Engineer: The target is a DUF481 domain-containing protein from Bacteroides, with the sequence MRGYKGFVETGYIFDLSDYDANRFTLSTTHGYQFNNYLFVGGGLGLNCYTDADLYSVPIFASFRANFTKNKITPFADIKSGYAAGDVEGAFVTFGVGVRFALAKKMALNLKLEYAYQEYDYEYYYGSHYYYDNESINGIGIKFGFEF

The starting minibinder is PSKELEKIIKKIDKLIEMVKEADYSEKQKKKKLNKLYEIKSEIEKSGKINEKTIDLLIKFVGILQFGAKKGDKDYLAIENVLQEIFKEIEKLAQ

Folding the sequences together gives this model.
Amino acid sequence: MRGYKGFVETGYIFDLSDYDANRFTLSTTHGYQFNNYLFVGGGLGLNCYTDADLYSVPIFASFRANFTKNKITPFADIKSGYAAGDVEGAFVTFGVGVRFALAKKMALNLKLEYAYQEYDYEYYYGSHYYYDNESINGIGIKFGFEF
Amino acid sequence: PSKELEKIIKKIDKLIEMVKEADYSEKQKKKKLNKLYEIKSEIEKSGKINEKTIDLLIKFVGILQFGAKKGDKDYLAIENVLQEIFKEIEKLAQ
Repeated sequence: MRGYKGFVETGYIFDLSDYDANRFTLSTTHGYQFNNYLFVGGGLGLNCYTDADLYSVPIFASFRANFTKNKITPFADIKSGYAAGDVEGAFVTFGVGVRFALAKKMALNLKLEYAYQEYDYEYYYGSHYYYDNESINGIGIKFGFEF
Repeated sequence: PSKELEKIIKKIDKLIEMVKEADYSEKQKKKKLNKLYEIKSEIEKSGKINEKTIDLLIKFVGILQFGAKKGDKDYLAIENVLQEIFKEIEKLAQ
């Protein structure tokens, strides 16, 4: 099946780093399904860091591979891009999940995801200004609606 | 162990007490305290302020700044002691 495809995804990422980076996520992805297996697209979303009261807007490219063309099919995806806002930096996510076809153009997704987010920060002491970069990783569960 | 190093250890102990008494959640306290104990342990193990000690201090700054709210009295007090620590480290490098 070739053509346009969109996703709306929501979920929660549990922080595994030294930071309080647990976060609610919401995203929309739009792109092109080249065949029954391969999707390429891009999108944006919202990260709400629930413990830290921080927000960011990820902007990303997305690649997804469905491993079969059945009504229930396993998939893997990768998202890569940059988050802007209170937590700034490049990010990449890798996910695996199951797609449940509901109708011709509609499906539900359940995904387990590993998330890697860079955290660019600055600090000042004495008369000097410093810039540093740290990593925030996590594991999340996401639900998606495909259209 | 030099007098300057003892000053730095004393200030790290002060940070530990300040974090214990601060209005943080138990989870936040645990993360901050673990990093401070790691810093102290590295200083005691090595007997000096080495590159790893500096790296750990920078990581603590990042942990402290993440989610810090404007005007938070605990954050400001802790940041002031951190400034003193960095100034003492700069003196050792001169």

Analyst: Every structure and binding outcome here comes from computation, not measurement.

Engineer: The first candidate changes the binder with F66S and F86S. How does that affect affinity?

Analyst: Predicted affinity decreases. In the starting design, our template, F66 on helix 3 nestles among target residues including Y19, Y49, L54, V87, Y119 and I136, while F86 on helix 4 rests against the target's Y125. With both serines, the model cannot place the binder reliably. Serine is probably too small and polar to replace these rings, though the pair doesn't show which loss matters more.

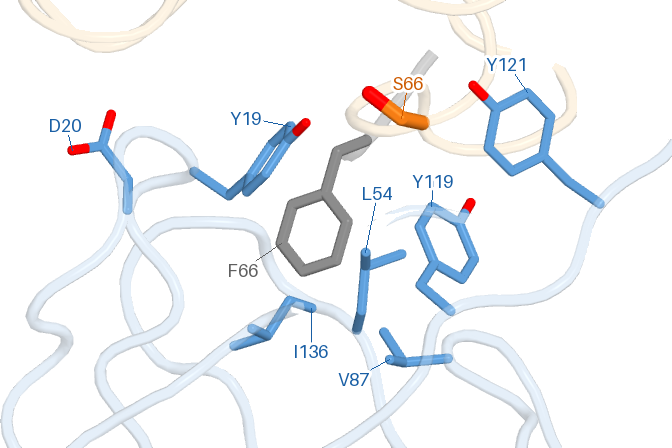
F66S is shown with the old side chain in gray, the new one in orange, and target residues including Y19, L54, V87 and Y119 in blue. Here and below, any dashes link polar atoms that lie close in one sampled model; the discussion ignores those that don't recur across predictions.

Engineer: What does K87T do to affinity?

Analyst: It leaves predicted affinity about where it is. Lysine and threonine at this helix 4 position both only graze the target's G126, so there seems little to gain or lose. The template keeps K87.

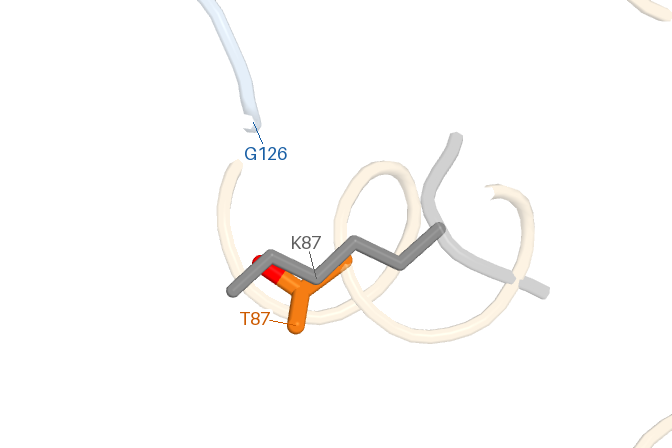
K87T is shown beside the target's G126.

Engineer: Do K31M and G62I together improve complementarity?

Analyst: Yes, predicted binding improves greatly, and both changes enter the template. On helix 2, K31 forms salt bridges with the target's D15 and D20 and a hydrogen bond to its Y19 backbone. Methionine trades these for packing against Y19 and D20. On helix 3, G62 hardly reaches the target, whereas isoleucine contacts its Y19, Y119, Y121, Y123 and E134. The binder's E79 also gains a hydrogen bond to target Y125, while its I58 loses a backbone bond to target Y121. Filling a gap among tyrosines with a nonpolar side chain plausibly helps, but the credit belongs to the pair.

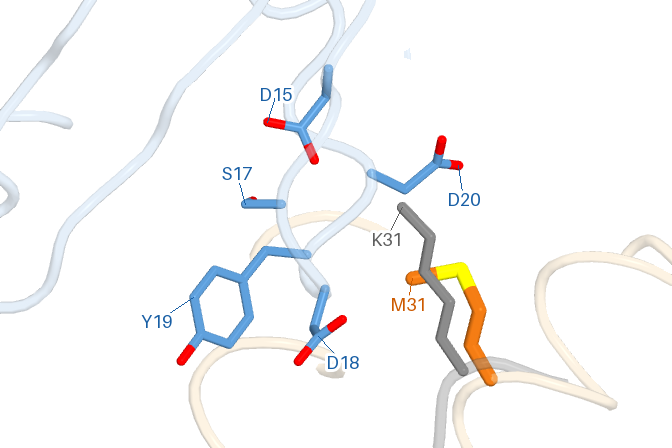
K31M is shown with the target's D15, D18, Y19 and D20.

Engineer: Is a candidate with M31R and F86Y worth pursuing?

Analyst: No, it is predicted to bind far worse. Arginine makes a salt bridge to the target's D20 and a hydrogen bond to its S17 backbone, but gives up methionine's packing on Y19. Tyrosine at 86 keeps target Y125 and swaps Y130 for Y123. The binder also loses the hydrogen bond from Q28 to target D20 and the packing of I62 on target Y123. The new polar contacts apparently don't make up for these losses, and either change could be responsible.

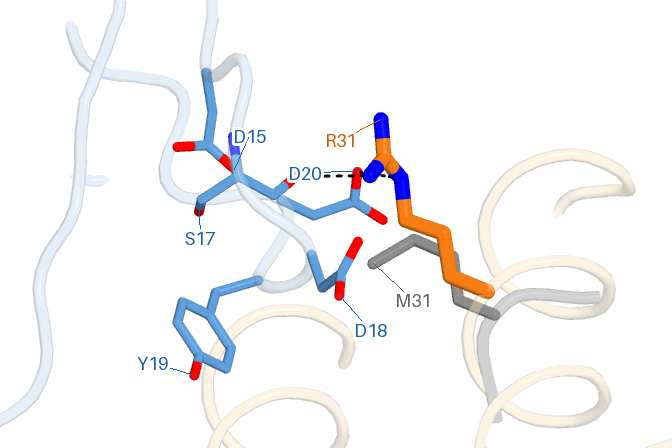
M31R is shown with the target's S17, Y19 and D20.

Engineer: Do V61A and E79Y disrupt association?

Analyst: Yes, predicted association is severely disrupted. V61 on helix 3 lies against the target's Y123 and Y125, and the shorter alanine reaches only Y125. On helix 4, tyrosine at 79 touches both rings but lacks glutamate's hydrogen bond to Y125. The binder's F86 also comes away from target Y130. An added ring seems a poor substitute for the existing fit, although the two effects can't be separated.

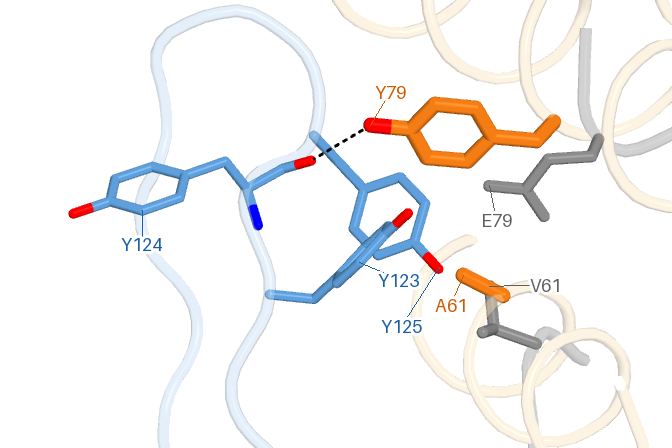
E79Y and V61A are shown with the target's Y123, Y124 and Y125.

Engineer: Evaluate the effect of Q28K on affinity.

Analyst: Predicted affinity falls sharply. Q28 on helix 2 hydrogen-bonds to the target's D20. Lysine might look like a natural partner for aspartate, yet it only brushes D20 and the target's D51. Farther off, the binder's V61 and I62 lose target Y125 and Y123, respectively. Since this is a lone change, it suggests that a well-placed amide is worth more here than an opposite charge that finds no partner.

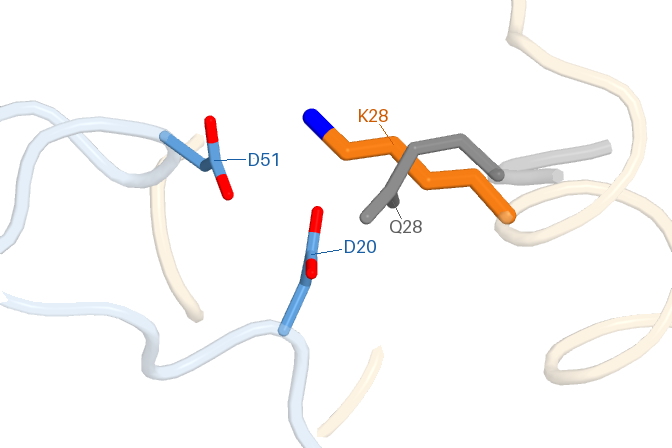
Q28K is shown with the target's D20 and D51.

Engineer: What do I62K and K87S do to affinity?

Analyst: They reduce it greatly in the prediction. Lysine at 62 forms salt bridges with the target's D132 and E134, but loses isoleucine's packing on Y119 and Y123. Serine at 87 drops the contact with target G126. Given that K87T is neutral on the starting design, I suspect position 62, where the surrounding tyrosines may suit a branched, nonpolar side chain. This candidate doesn't isolate it, though.

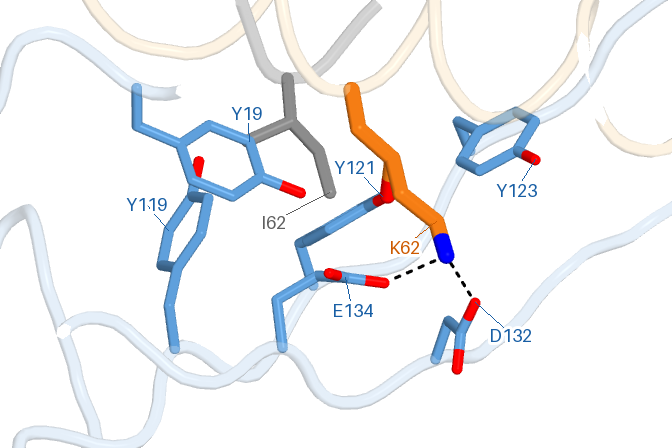
I62K is shown with target residues including Y119, Y123, D132 and E134.

Engineer: Do I58W and V61M give a better fit at the interface?

Analyst: No, modelled binding worsens considerably. Both sit on helix 3. I58 contacts the target's Y121 and Y130, whereas tryptophan lies against Y123 and Y125. Methionine at 61 keeps Y123 but loses Y125. The binder shifts on the target, breaking the bond from its Q28 to target D20. The combined bulk may be more than this surface accommodates.

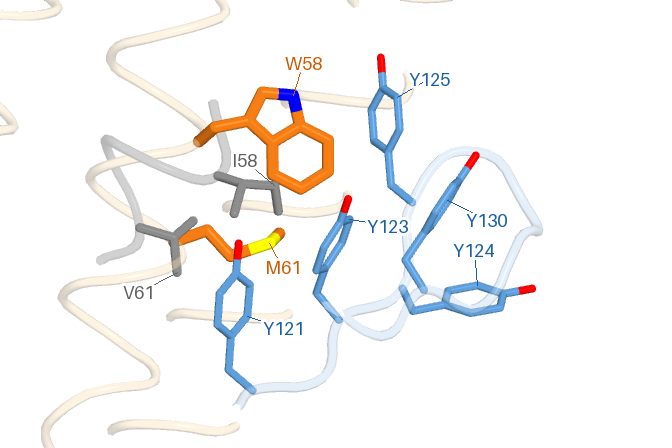
I58W and V61M are shown with the target's Y121, Y123, Y125 and Y130.

Engineer: Is the candidate with Q65K and A68S worth taking further?

Analyst: Yes, it is predicted to bind better, and both changes join the template. Q65, on helix 3, only skims the target, while lysine packs against its Y123, as the binder's I58 now does too. In the following loop, alanine and serine at 68 are equally marginal to the target's D51, A52 and D53. Lysine's long hydrocarbon stem could suit a tyrosine face, but a contribution from serine can't be excluded.

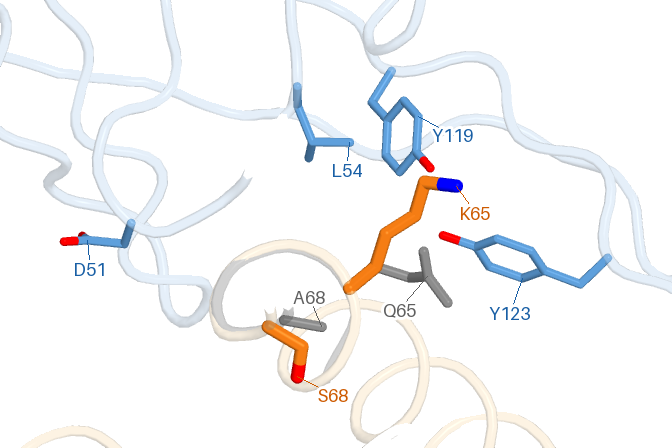
Q65K and A68S are shown with the target's D51, L54, Y119 and Y123.

Engineer: Does F86A disrupt association with the target?

Analyst: Yes, predicted association weakens. Phenylalanine spans the target's Y125 and Y130, and alanine retains only Y125. The binder's I62 and K65 also lose target Y123, despite new contacts to Y125 from its L57 and L82. With no other change involved, the ring at 86 appears to help hold these target tyrosines against the binder.

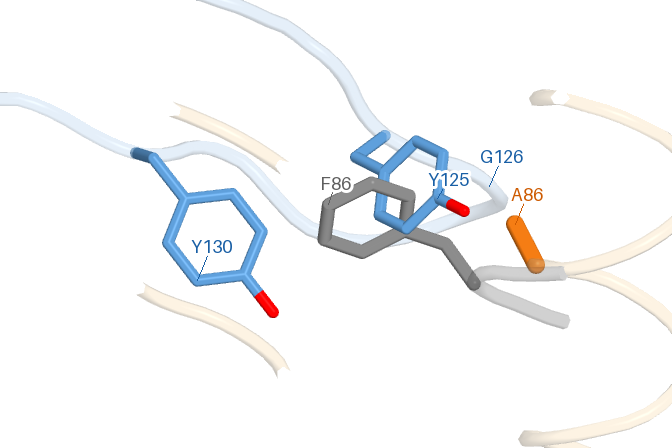
F86A is shown with the target's Y125, G126 and Y130.

Engineer: How does affinity respond to M31K with E90K?

Analyst: Predicted affinity drops steeply. Lysine at 31 regains a salt bridge with the target's D20 but, like arginine, doesn't pack on Y19. E90, on helix 4, lies along the target's G126, S127 and H128, hydrogen-bonding to the S127 backbone and the S127 and H128 side chains. Lysine there keeps only a bond to S127 and packing on H128. Glutamate's ability to accept hydrogen bonds probably suits that turn, though either change could drive the loss.

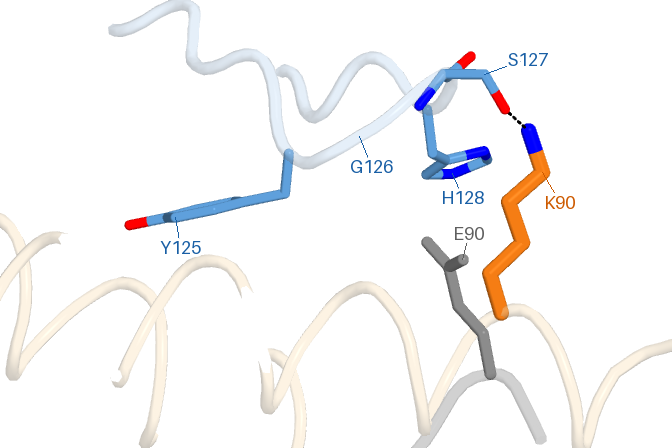
E90K is shown with the target's G126, S127 and H128.

Engineer: And what do I63K and F86W do to affinity?

Analyst: They lower it in the model. I63, on helix 3, touches the target's Y19. Lysine keeps that contact and adds a salt bridge and a backbone hydrogen bond to the target's D18, but the binder's M31 loses Y19. Tryptophan at 86 hydrogen-bonds to target Y123 and, like tyrosine, packs on Y123 and Y125 without Y130. Disturbed packing around Y19 or Y130 may outweigh the added bonds.

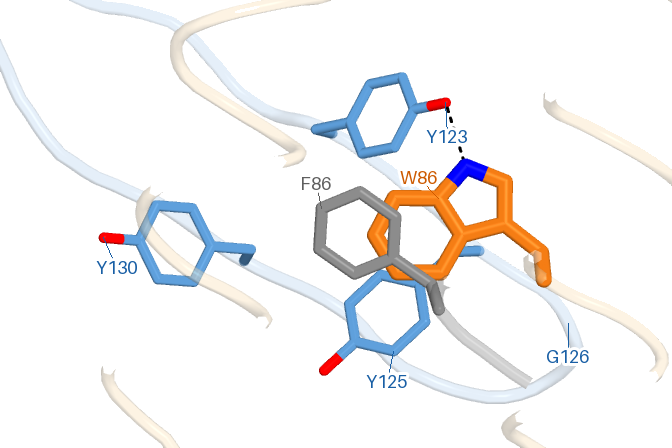
F86W is shown with the target's Y123, Y125 and Y130.

Engineer: Does K65Y improve complementarity?

Analyst: Yes, predicted binding improves, and Y65 goes into the template. Lysine rests on the target's Y123, whereas tyrosine packs against its L54 and Y119 and hydrogen-bonds to its D86 backbone. The gain comes even though the binder's K70 loses a backbone bond to target D53. Tyrosine likely suits this spot because it offers both a ring for the nonpolar patch beside the binder's F66 and a hydroxyl for the nearby backbone.

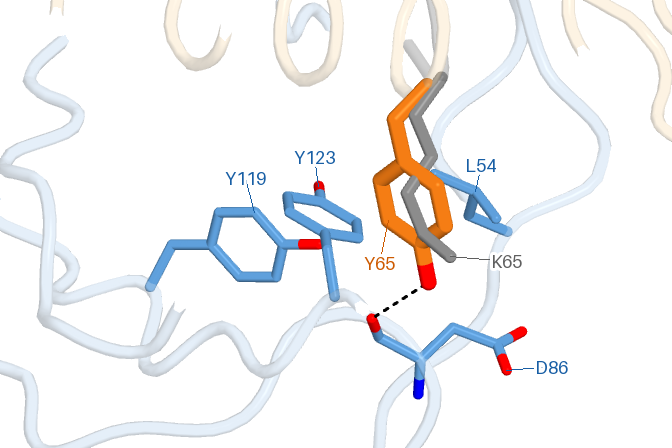
K65Y is shown with the target's L54, D86, Y119 and Y123.

Engineer: Is a candidate carrying E79V and K87A worth pursuing?

Analyst: No, it is expected to bind worse. E79 both packs on and hydrogen-bonds to the target's Y125, while valine makes no lasting contact. Alanine at 87 gives up only a glancing touch on target G126. The binder's I54 and I58 also lose target Y130. Position 79 is the likelier cause, since the tyrosine variant loses the same hydrogen bond, but neither is tested alone.

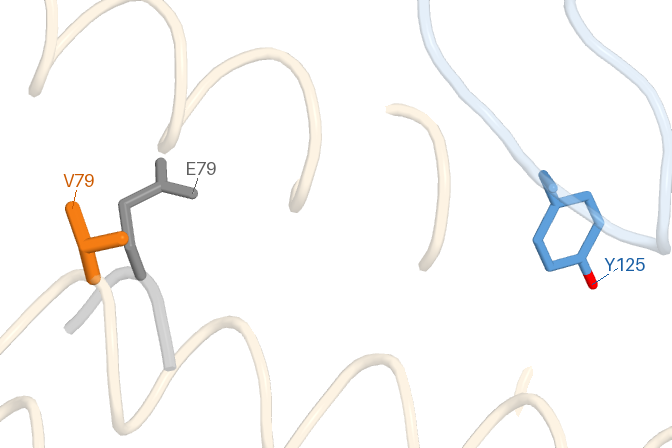
E79V is shown beside the target's Y125.

Engineer: Do Y65E and F66S disrupt association?

Analyst: Yes, the predicted disruption is large. Glutamate at 65 touches the target's Y123, abandoning L54, Y119 and the D86 backbone. Serine at 66 contacts only target Y19, with a hydrogen bond to its backbone, and leaves A21, Y49, L54, V87, Y119 and I136. Removing both rings presumably uncovers the nonpolar patch they share.

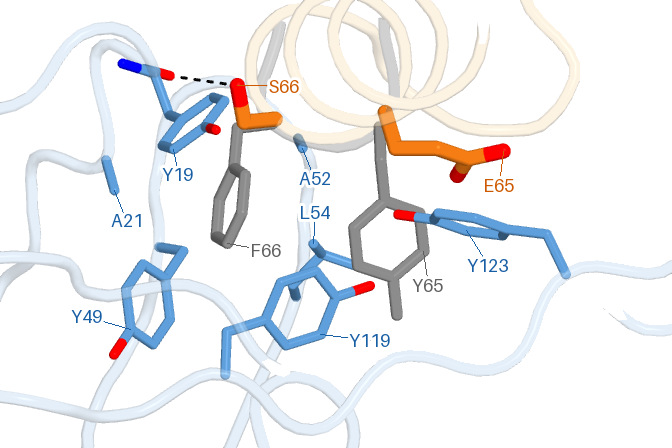
F66S and Y65E are shown with target residues including Y19, Y49, L54, Y119 and Y123.

Engineer: Which design is best overall?

Analyst: The template carrying K31M, G62I, Q65Y and A68S. It is predicted to bind far better than the start, with a confidently modelled interface. Its sequence is PSKELEKIIKKIDKLIEMVKEADYSEKQKKMKLNKLYEIKSEIEKSGKINEKTIDLLIKFVIILYFGSKKGDKDYLAIENVLQEIFKEIEKLAQ

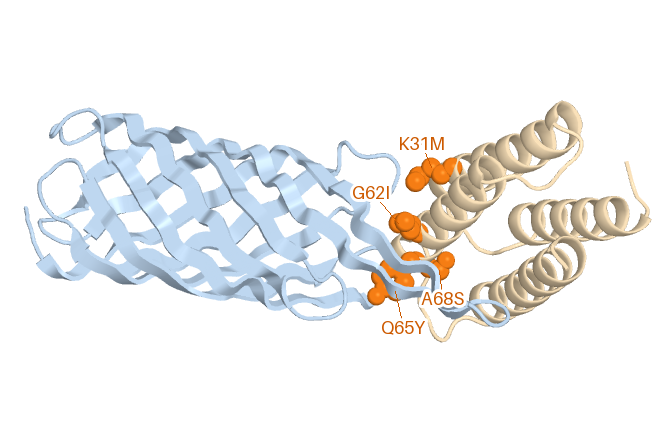
The final complex is shown with the target in pale blue, the binder in pale orange, and side chains that differ from the start as orange spheres.

Engineer: So what does this target want from a binder?

Analyst: The predictions favor close packing against its tyrosines. On binder helix 3, that means compact, branched nonpolar residues at 58, 61, 62 and 63, with Y65 and F66 covering the target's L54 and Y119. On helix 4, they favor F86 across target Y125 and Y130, E79 bonding to Y125, and E90 bonding to S127 and H128. On helix 2, they favor Q28 bonding to target D20 and M31 against target Y19. Binder position 87 appears to contribute little.

They disfavor shrinking the aromatic residues, enlarging 58 and 61 together, and trading packing or established hydrogen bonds for positive charge, even beside the target's acidic residues. The preferences at 28, 65 and 86 have support from single changes, while the other preferences are inferred from pairs.